# Mutations at a nanobody interface with a DUF4817 domain-containing protein

The target was a DUF4817 domain-containing protein from Trichonephila clavipes.

Target sequence: MAEYTNADKADMILAYGATDCNGRAAQRLYAERHPIRRTPAHTMFARLHQQLCETGSFRRQHVIEIGRHVPN

Starting nanobody, numbered sequentially along the chain: QVQLVESGGGLVQAGGSLRLSCAASGSDSSYKVMGWYRQAPGKQRELVAAIISGSLILYADSVKGRFTLSRDNAKNTVYLQMNSLKPEDTAVYYCNVDNLIRYWGQGTQVTVSS

Folding the sequences together gives this model.
């Protein structure tokens, strides 16, 4: 199963920035720019932006999960 | 209408440094996203670095720690400081402005020899 790649997440953040940090507008712009890709929920754009601001990374903090959370 | 003027590319030995600059001009004075992409022969254009909403900076994993993006808001100019260059960094580097309409520079060649 494909998770979003870091390249996909970067494109999501770029769409979020281009739409003045508007999640619904970013979702529509992302889908328009990348029609073949799976478009995330509009709330993911704000979450990725917040995660990048807090950590400088797209990764979750993972020490306790040792590589992944339990289910898909 | 936005015009982008790129400079700073060239030939450099591995381990060396280059500084790219891109000045944006035109009737649009507010740019939501500014940054750099690159494209090596036979490859797709890929993000290198972008400054988002004027303050947040996103880097490709392959350049993080080696490249630094900065912006001079008074001049609408972004700079890409490229240190510790590798042959893999060889590409045409394109300045990008995204204000819902994407604008691209003509590109500047960066060649890193071993």
């Amino acid at each position: 199963m494909a998770e979003y790649t870091n390249a996909d997440k970067a494109d999501m953040i770029l769409a979020y920035g281009a739409t003045d940090c508007n999640g619904r507008a970013a979702q529509r712009l992302y889908a328009e720019r990348h029609p073949i890709r799976r478009t995330p929920a509009h709330t993911m754009f704000a979450r990725l932006h917040q995660q990048l601001c807090e950590t400088g990374s797209f990764r979750r903090q993972h020490v306790i999960e040792i590589g992944r959370h339990v289910p898909n | 209408q936005v015009q982008l003027v790129e400079s700073g590319g060239g030939l450099v030995q591995a381990g060396g440094s280059l500084r790219l600059s891109c000045a944006a001009s035109g009737s649009d004075s507010s740019y939501k996203v500014m940054g750099w992409y690159r494209q090596a022969p036979g490859k797709q254009r890929e993000l290198v670095a972008a400054i988002i909403s004027g303050s947040l900076i996103l880097y490709a994993d392959s350049v993080k720690g080696r490249f630094t993006l900065s912006r001079d808001n008074a001049k609408n100019t972004v700079y890409l400081q490229m240190n510790s260059l590798k042959p893999e960094d060889t590409a045409v580097y394109y300045c990008n402005v995204d204000n819902l309409i994407r604008y691209w520079g003509q590109g500047t060649q960066v060649t890193v020899s071993s």

All structures described here were modelled, and every effect on binding was judged by computation rather than measured in the laboratory.

## The CDR loops against the target helices

The first mutant combined valine 33 to phenylalanine in CDR1 with leucine 56 to isoleucine in CDR2, and its predicted affinity fell sharply. In the starting nanobody, Val33 rested on Gly17 and Ala18 of the target, while Leu56 lay against the target's His49, Leu52 and Cys53. The mutant could not be placed on the target reliably. A phenyl ring may have been too bulky for the close approach to the helix, or the shifted branch point of isoleucine may have fitted poorly, but the two effects could not be separated. The starting design remained the parent sequence, the best so far and the basis for the next mutant.

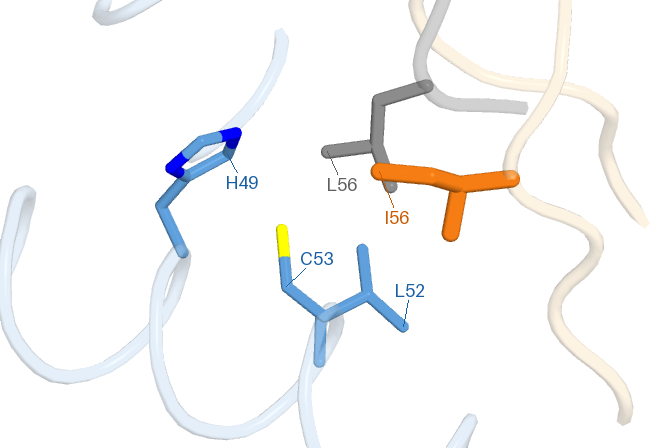
Leucine 56 to isoleucine beside target His49, Leu52 and Cys53, with the old side chain in gray, the new one in orange and target residues in blue. Here and below, any dashes link polar atoms that lie close in one sampled model; the description keeps to bonds found in a majority of the models.

Changing isoleucine 52 to phenylalanine in CDR2 was predicted to impair binding. The isoleucine had packed against target Ile13 and Leu14. The aromatic ring kept Ile13 and reached Gly17 and His49, but it left Leu14, and the nanobody's Val33 lost its contact with target Ala18. The larger side chain appeared to disturb the existing fit, and it was not retained.

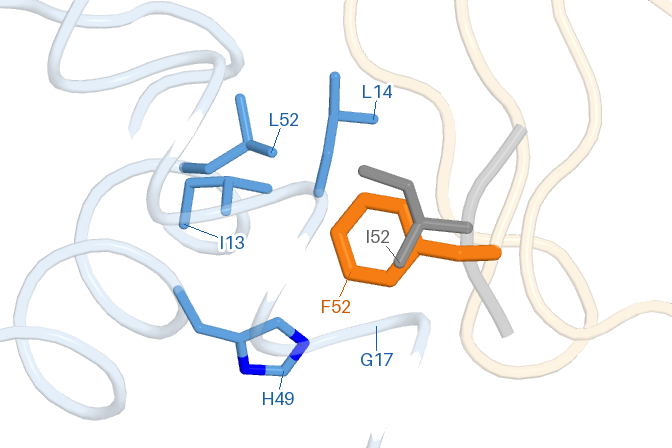
Isoleucine 52 to phenylalanine among target Ile13, Leu14, Gly17, His49 and Leu52.

A mutant carrying leucine 58 to isoleucine in CDR2 and aspartate 98 to threonine in CDR3 scored far below the parent sequence. Leu58 had covered a hydrophobic patch formed by target Ala10, Ile13 and Leu52, and Asp98 had touched target Ala18 while forming a salt bridge with Arg33. No dependable model of the complex emerged. Threonine cannot form a salt bridge, which offered one explanation, although the altered shape at position 58 may also have contributed. Both mutations were discarded.

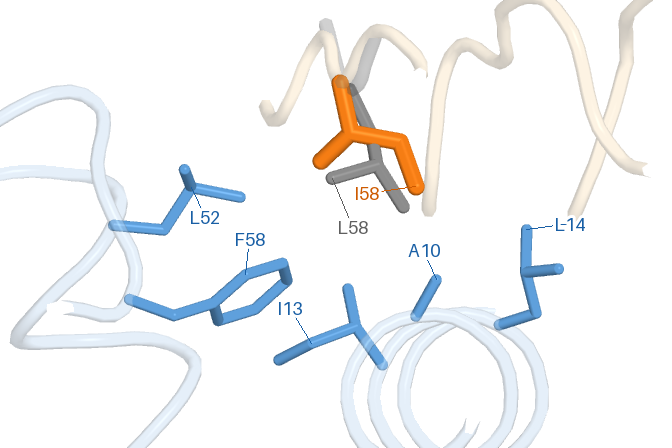
Leucine 58 to isoleucine, overlaid on the parent pose near target Ala10, Ile13, Leu14 and Leu52.

With aspartate 98 to lysine and leucine 100 to phenylalanine, both in CDR3, the nanobody was predicted to bind much more weakly. The binding mode was again too uncertain to interpret. Lysine would have put a positive charge where the aspartate had paired with target Arg33, and phenylalanine would have added bulk where Leu100 met target Thr19. Charge repulsion was a plausible cause, though neither mutation was tested alone, and the parent sequence stood.

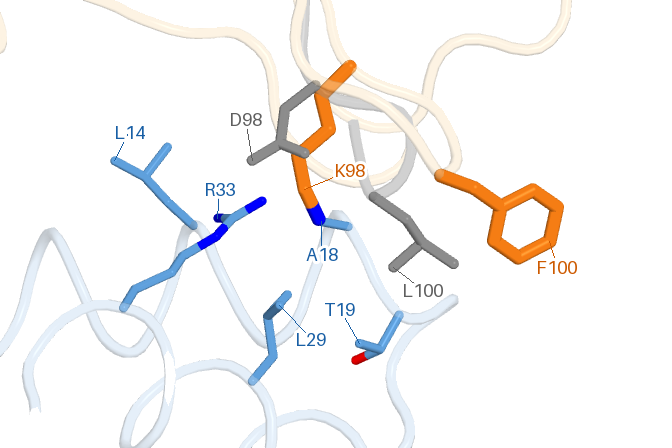
Aspartate 98 to lysine and leucine 100 to phenylalanine, overlaid on the parent pose near target Ala18, Thr19, Leu29 and Arg33.

## CDR2 and the end of CDR3

Predicted affinity rose when serine 53 was mutated to glutamine in CDR2. The serine had made no consistent contact with the target. Glutamine formed hydrogen bonds to the backbone of target Gly17 and to Asp20, in the loop that follows the helix. Its extra length probably carried a polar group to partners that the serine hydroxyl could not reach. This mutant became the parent sequence.

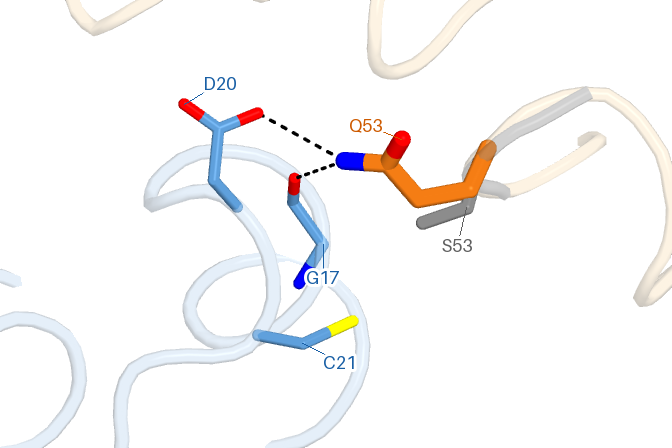
Serine 53 to glutamine beside target Gly17, Asp20 and Cys21.

The mutation of arginine 102 to glutamate in CDR3 scored below the new parent sequence. Arg102 had lain against target Arg33, bringing like charges together, so an acidic replacement might have been expected to help. The glutamate, however, only packed against Arg33 without forming a salt bridge, and the nanobody's Leu58 lost contact with target Ile13. The charge reversal was not kept.

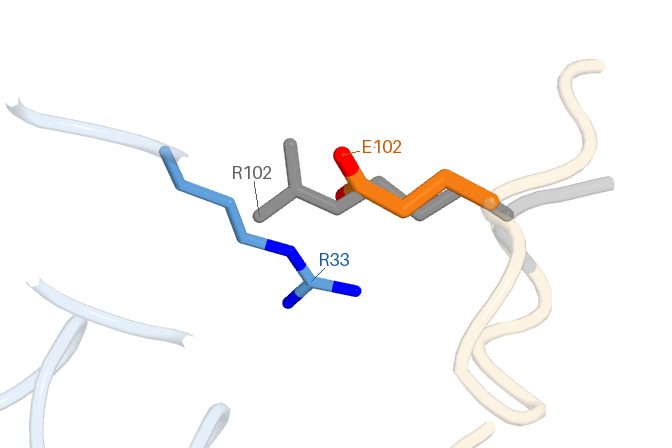
Arginine 102 to glutamate next to target Arg33.

Mutating alanine 50 to leucine in CDR2 caused a large fall in predicted affinity. The alanine had only grazed target Leu14, and the mutant yielded no credible bound structure. That light contact may have reflected a space with room for little more than a methyl group. Alanine was retained.

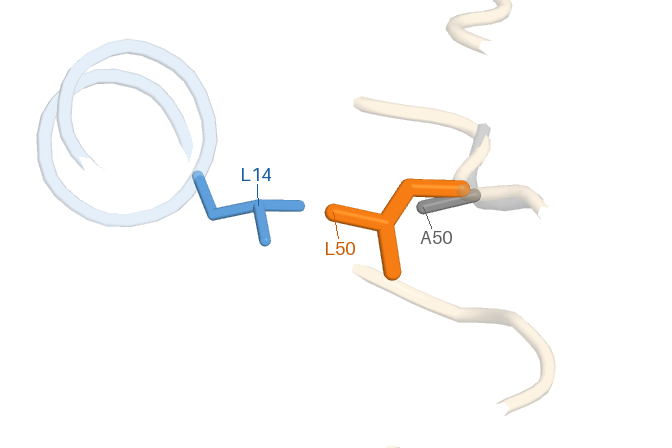
Alanine 50 to leucine, overlaid on the parent pose beside target Leu14.

Arginine 102 to isoleucine left predicted binding essentially unchanged. Isoleucine preserved the packing on target Arg33 while removing the like charge, so relieving that repulsion was apparently not sufficient for a gain. The contact between the nanobody's Leu58 and target Ile13 disappeared here too, suggesting that its loss did not by itself explain the glutamate result. The parent sequence kept its arginine.

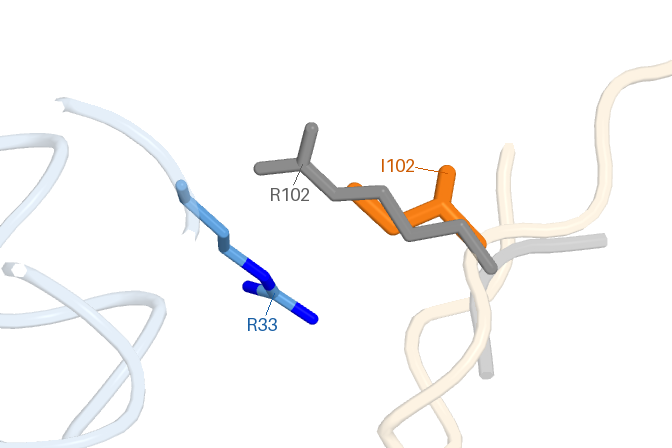
Arginine 102 to isoleucine next to target Arg33.

## CDR3 and the region around target Arg28 and Arg33

The pair leucine 100 to aspartate and arginine 102 to leucine was predicted to improve binding. Leu100 had simply rested on target Ala18 and Thr19. Asp100 formed a salt bridge with target Arg28 and packed on Leu29, and its backbone made hydrogen bonds with the backbone of Ala18 and with Arg33. Leu102 continued to touch Arg33, now without a competing positive charge. Elsewhere, the nanobody's framework residue Leu47 left target Leu14, and its Asp61 lost a hydrogen bond to target Asn6. A more acidic CDR3 plausibly suited this arginine-bearing surface, but the gain could be assigned only to the pair. Both mutations entered the parent sequence.

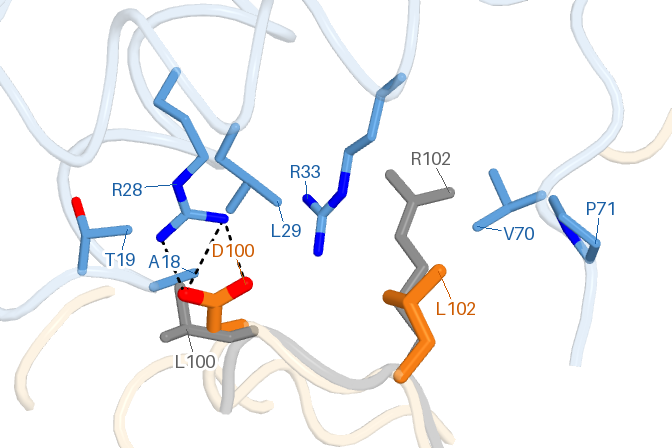
Leucine 100 to aspartate and arginine 102 to leucine near target Ala18, Arg28, Leu29 and Arg33, with the earlier nanobody overlaid on the new pose.

A mutant with leucine 102 to glutamine was predicted to bind more tightly than that parent sequence. Both side chains packed on target Arg33, but the nanobody shifted on the target, and its Gln53 gained a contact with target Cys21. A neutral amide may have suited the neighbouring arginine, although the contacts at position 102 did not themselves explain the gain. Gln102 was carried forward.

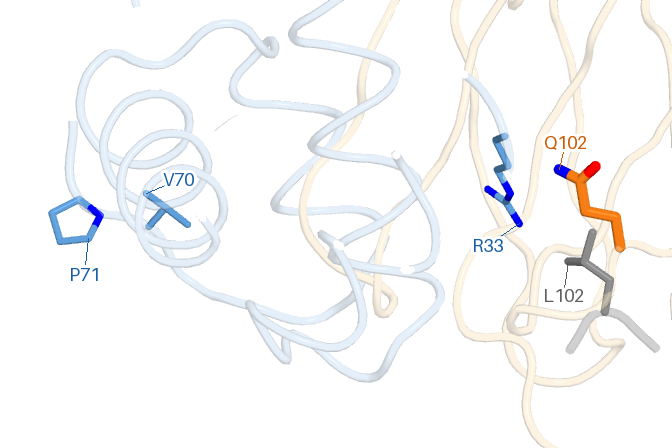
Leucine 102 to glutamine near target Arg33, Val70 and Pro71.

## Positions flanking the contact surface

Tyrosine 31 to leucine in CDR1, together with isoleucine 101 to threonine in CDR3, scored about level with the parent sequence. Neither position engaged the target consistently before or after mutation, which probably accounted for the lack of effect even though the pose moved. The pair was not adopted.

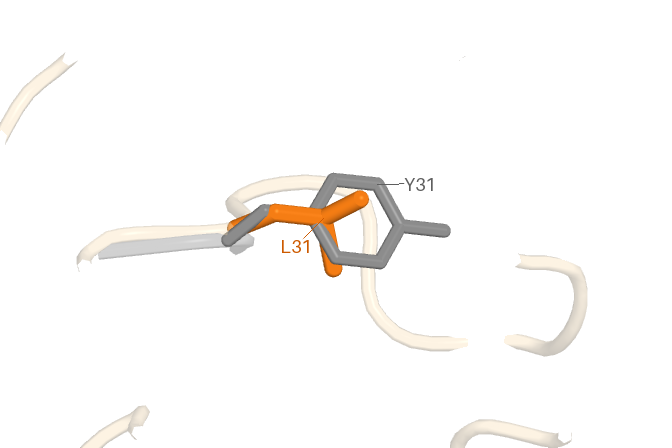
Tyrosine 31 to leucine, with the earlier nanobody overlaid on the new pose and no target residue close enough to be drawn.

On its own, tyrosine 31 to leucine also made no appreciable difference to predicted affinity. Like the tyrosine, the leucine found no lasting partner on the target, consistent with a side chain lying outside the interface. Tyr31 stayed in the parent sequence.

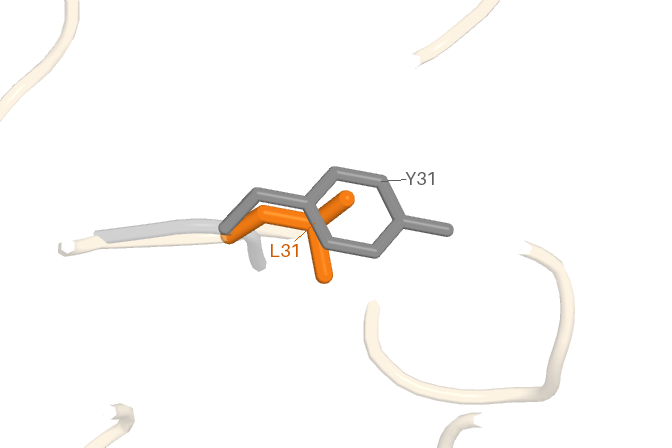
Tyrosine 31 to leucine, with no target residue near enough to appear.

## The CDR2 face and the central part of CDR3

Leucine 58 to arginine was predicted to impair binding severely. In the parent sequence, Leu58 sat on target Ala10, Ile13 and Leu14, whereas the mutant had no well-defined position on the target. These nonpolar side chains offered nothing to compensate a charged guanidinium group, and the nearby target Lys9 carried the same charge. The leucine was kept.

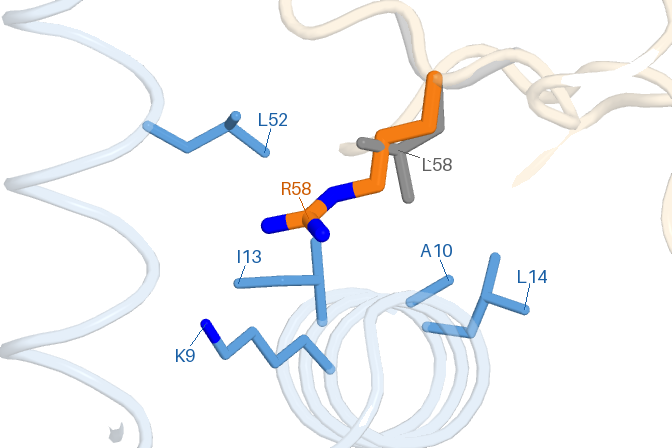
Leucine 58 to arginine, overlaid on the parent pose near target Lys9, Ala10, Ile13, Leu14 and Leu52.

When glutamine 53 was changed to leucine, predicted affinity fell. Leucine still reached target Gly17 and Cys21, but it could not make the glutamine's hydrogen bonds to the Gly17 backbone and Asp20. The pose shifted, and the salt bridge between the nanobody's Lys32 and target Asp20 was also lost. Taken with the serine result, this suggested that the position needed both reach and polarity. Gln53 remained.

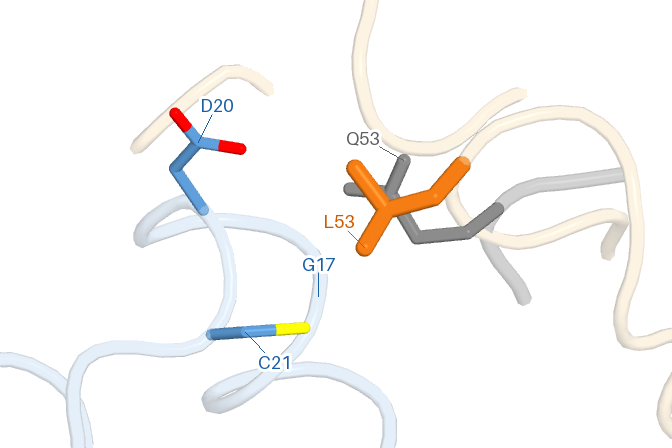
Glutamine 53 to leucine beside target Gly17, Asp20 and Cys21.

The alanine 50 to valine mutant scored below the parent sequence. Valine turned the alanine's glancing contact with target Leu14 into full packing, but the nanobody moved in the process. Since leucine had fared worse still in an earlier parent, added bulk here seemed to displace the partners more than it improved their fit. The mutation was dropped.

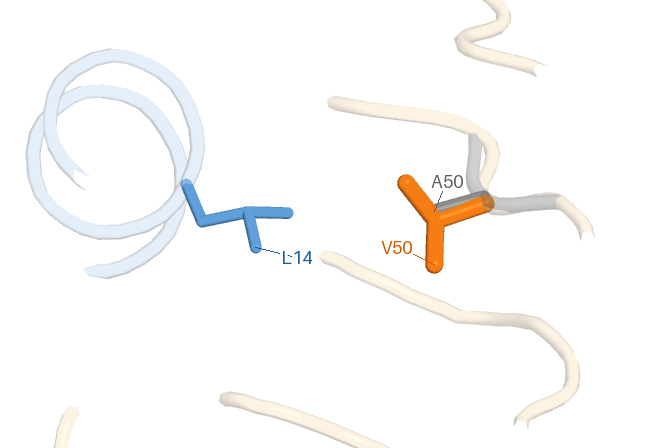
Alanine 50 to valine beside target Leu14, with the earlier nanobody overlaid on the new pose.

Aspartate 100 to tryptophan produced a nanobody predicted to bind far more weakly. Tryptophan still hydrogen-bonded to the backbone of target Ala18, kept the backbone hydrogen bond to Arg33, and packed on Thr19 and Ala25. It gave up the salt bridge with Arg28 and the contact with Leu29, however. This single mutation supported the inference that a small acidic residue served this site better than a large hydrophobic one, and Asp100 was retained.

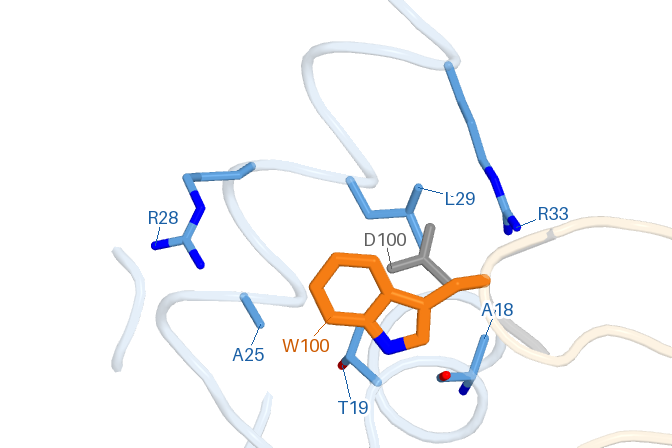
Aspartate 100 to tryptophan among target Ala18, Thr19, Ala25, Arg28, Leu29 and Arg33.

Combining tyrosine 31 to leucine with isoleucine 52 to valine left predicted affinity about where it had been. Position 31 again stayed clear of the target. Where Ile52 had packed on target Ile13 and Leu14, the shorter valine only brushed those residues and Gly17. Because the position 31 mutation had been neutral alone, a slightly smaller side chain at 52 appeared to be tolerated, unlike the larger phenylalanine. The parent sequence was not replaced.

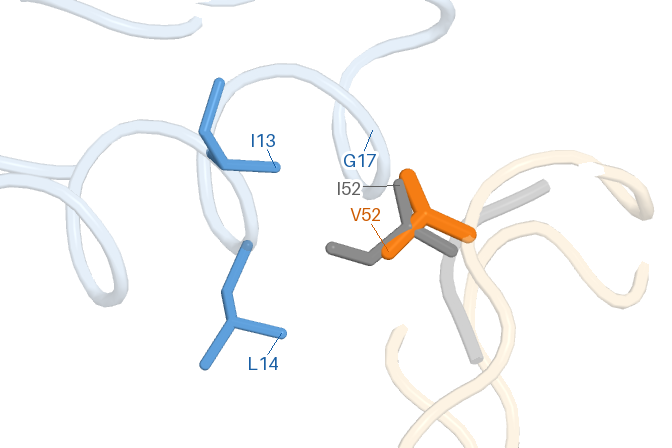
Isoleucine 52 to valine near target Ile13, Leu14 and Gly17.

## The interface as a whole

The best design overall differed from the start by serine 53 to glutamine, leucine 100 to aspartate and arginine 102 to glutamine, the last by way of leucine. It scored far above the starting nanobody, and its interface was modelled with moderate confidence.

Final nanobody: QVQLVESGGGLVQAGGSLRLSCAASGSDSSYKVMGWYRQAPGKQRELVAAIIQGSLILYADSVKGRFTLSRDNAKNTVYLQMNSLKPEDTAVYYCNVDNDIQYWGQGTQVTVSS

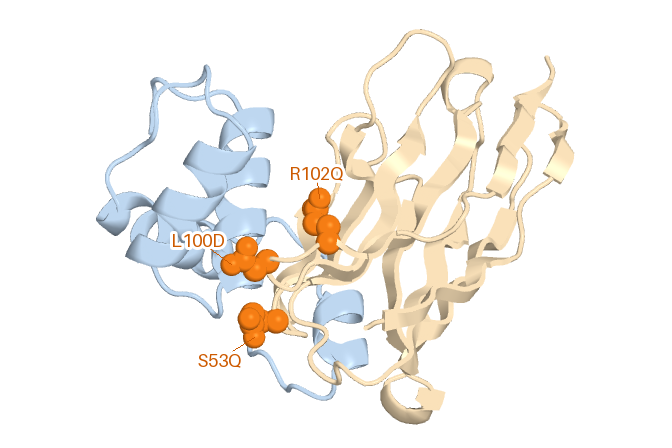
The final complex, with the target in pale blue, the nanobody in pale orange and side chains that differ from the start as orange spheres.

On the target's hydrophobic surface, the predictions favored aliphatic side chains of modest size. The nanobody's Ile52 and Leu58 covered target Ile13 and Leu14, with Leu58 also on Ala10. Its Leu56 met target Leu52, Cys53 and Phe58, and its Val33 lay over Gly17 and Ala18, although these two nanobody positions were only mutated together. Valine was tolerated at position 52, while position 50 was best left as alanine.

Around that surface, the predictions favored matched polar groups: Lys32 and the long, neutral Gln53 facing target Asp20, Asp100 paired with target Arg28, and Asp98 paired with target Arg33, though position 98 was never varied alone. Neutral glutamine was the preferred residue tried at 102, and positions 31 and 101 mattered little. The changes to avoid were added bulk at 50 or 52, a positive charge at 58, loss of the amide at 53, a large aromatic group in place of Asp100, glutamate at 102 and, less certainly, removal of the acid at 98.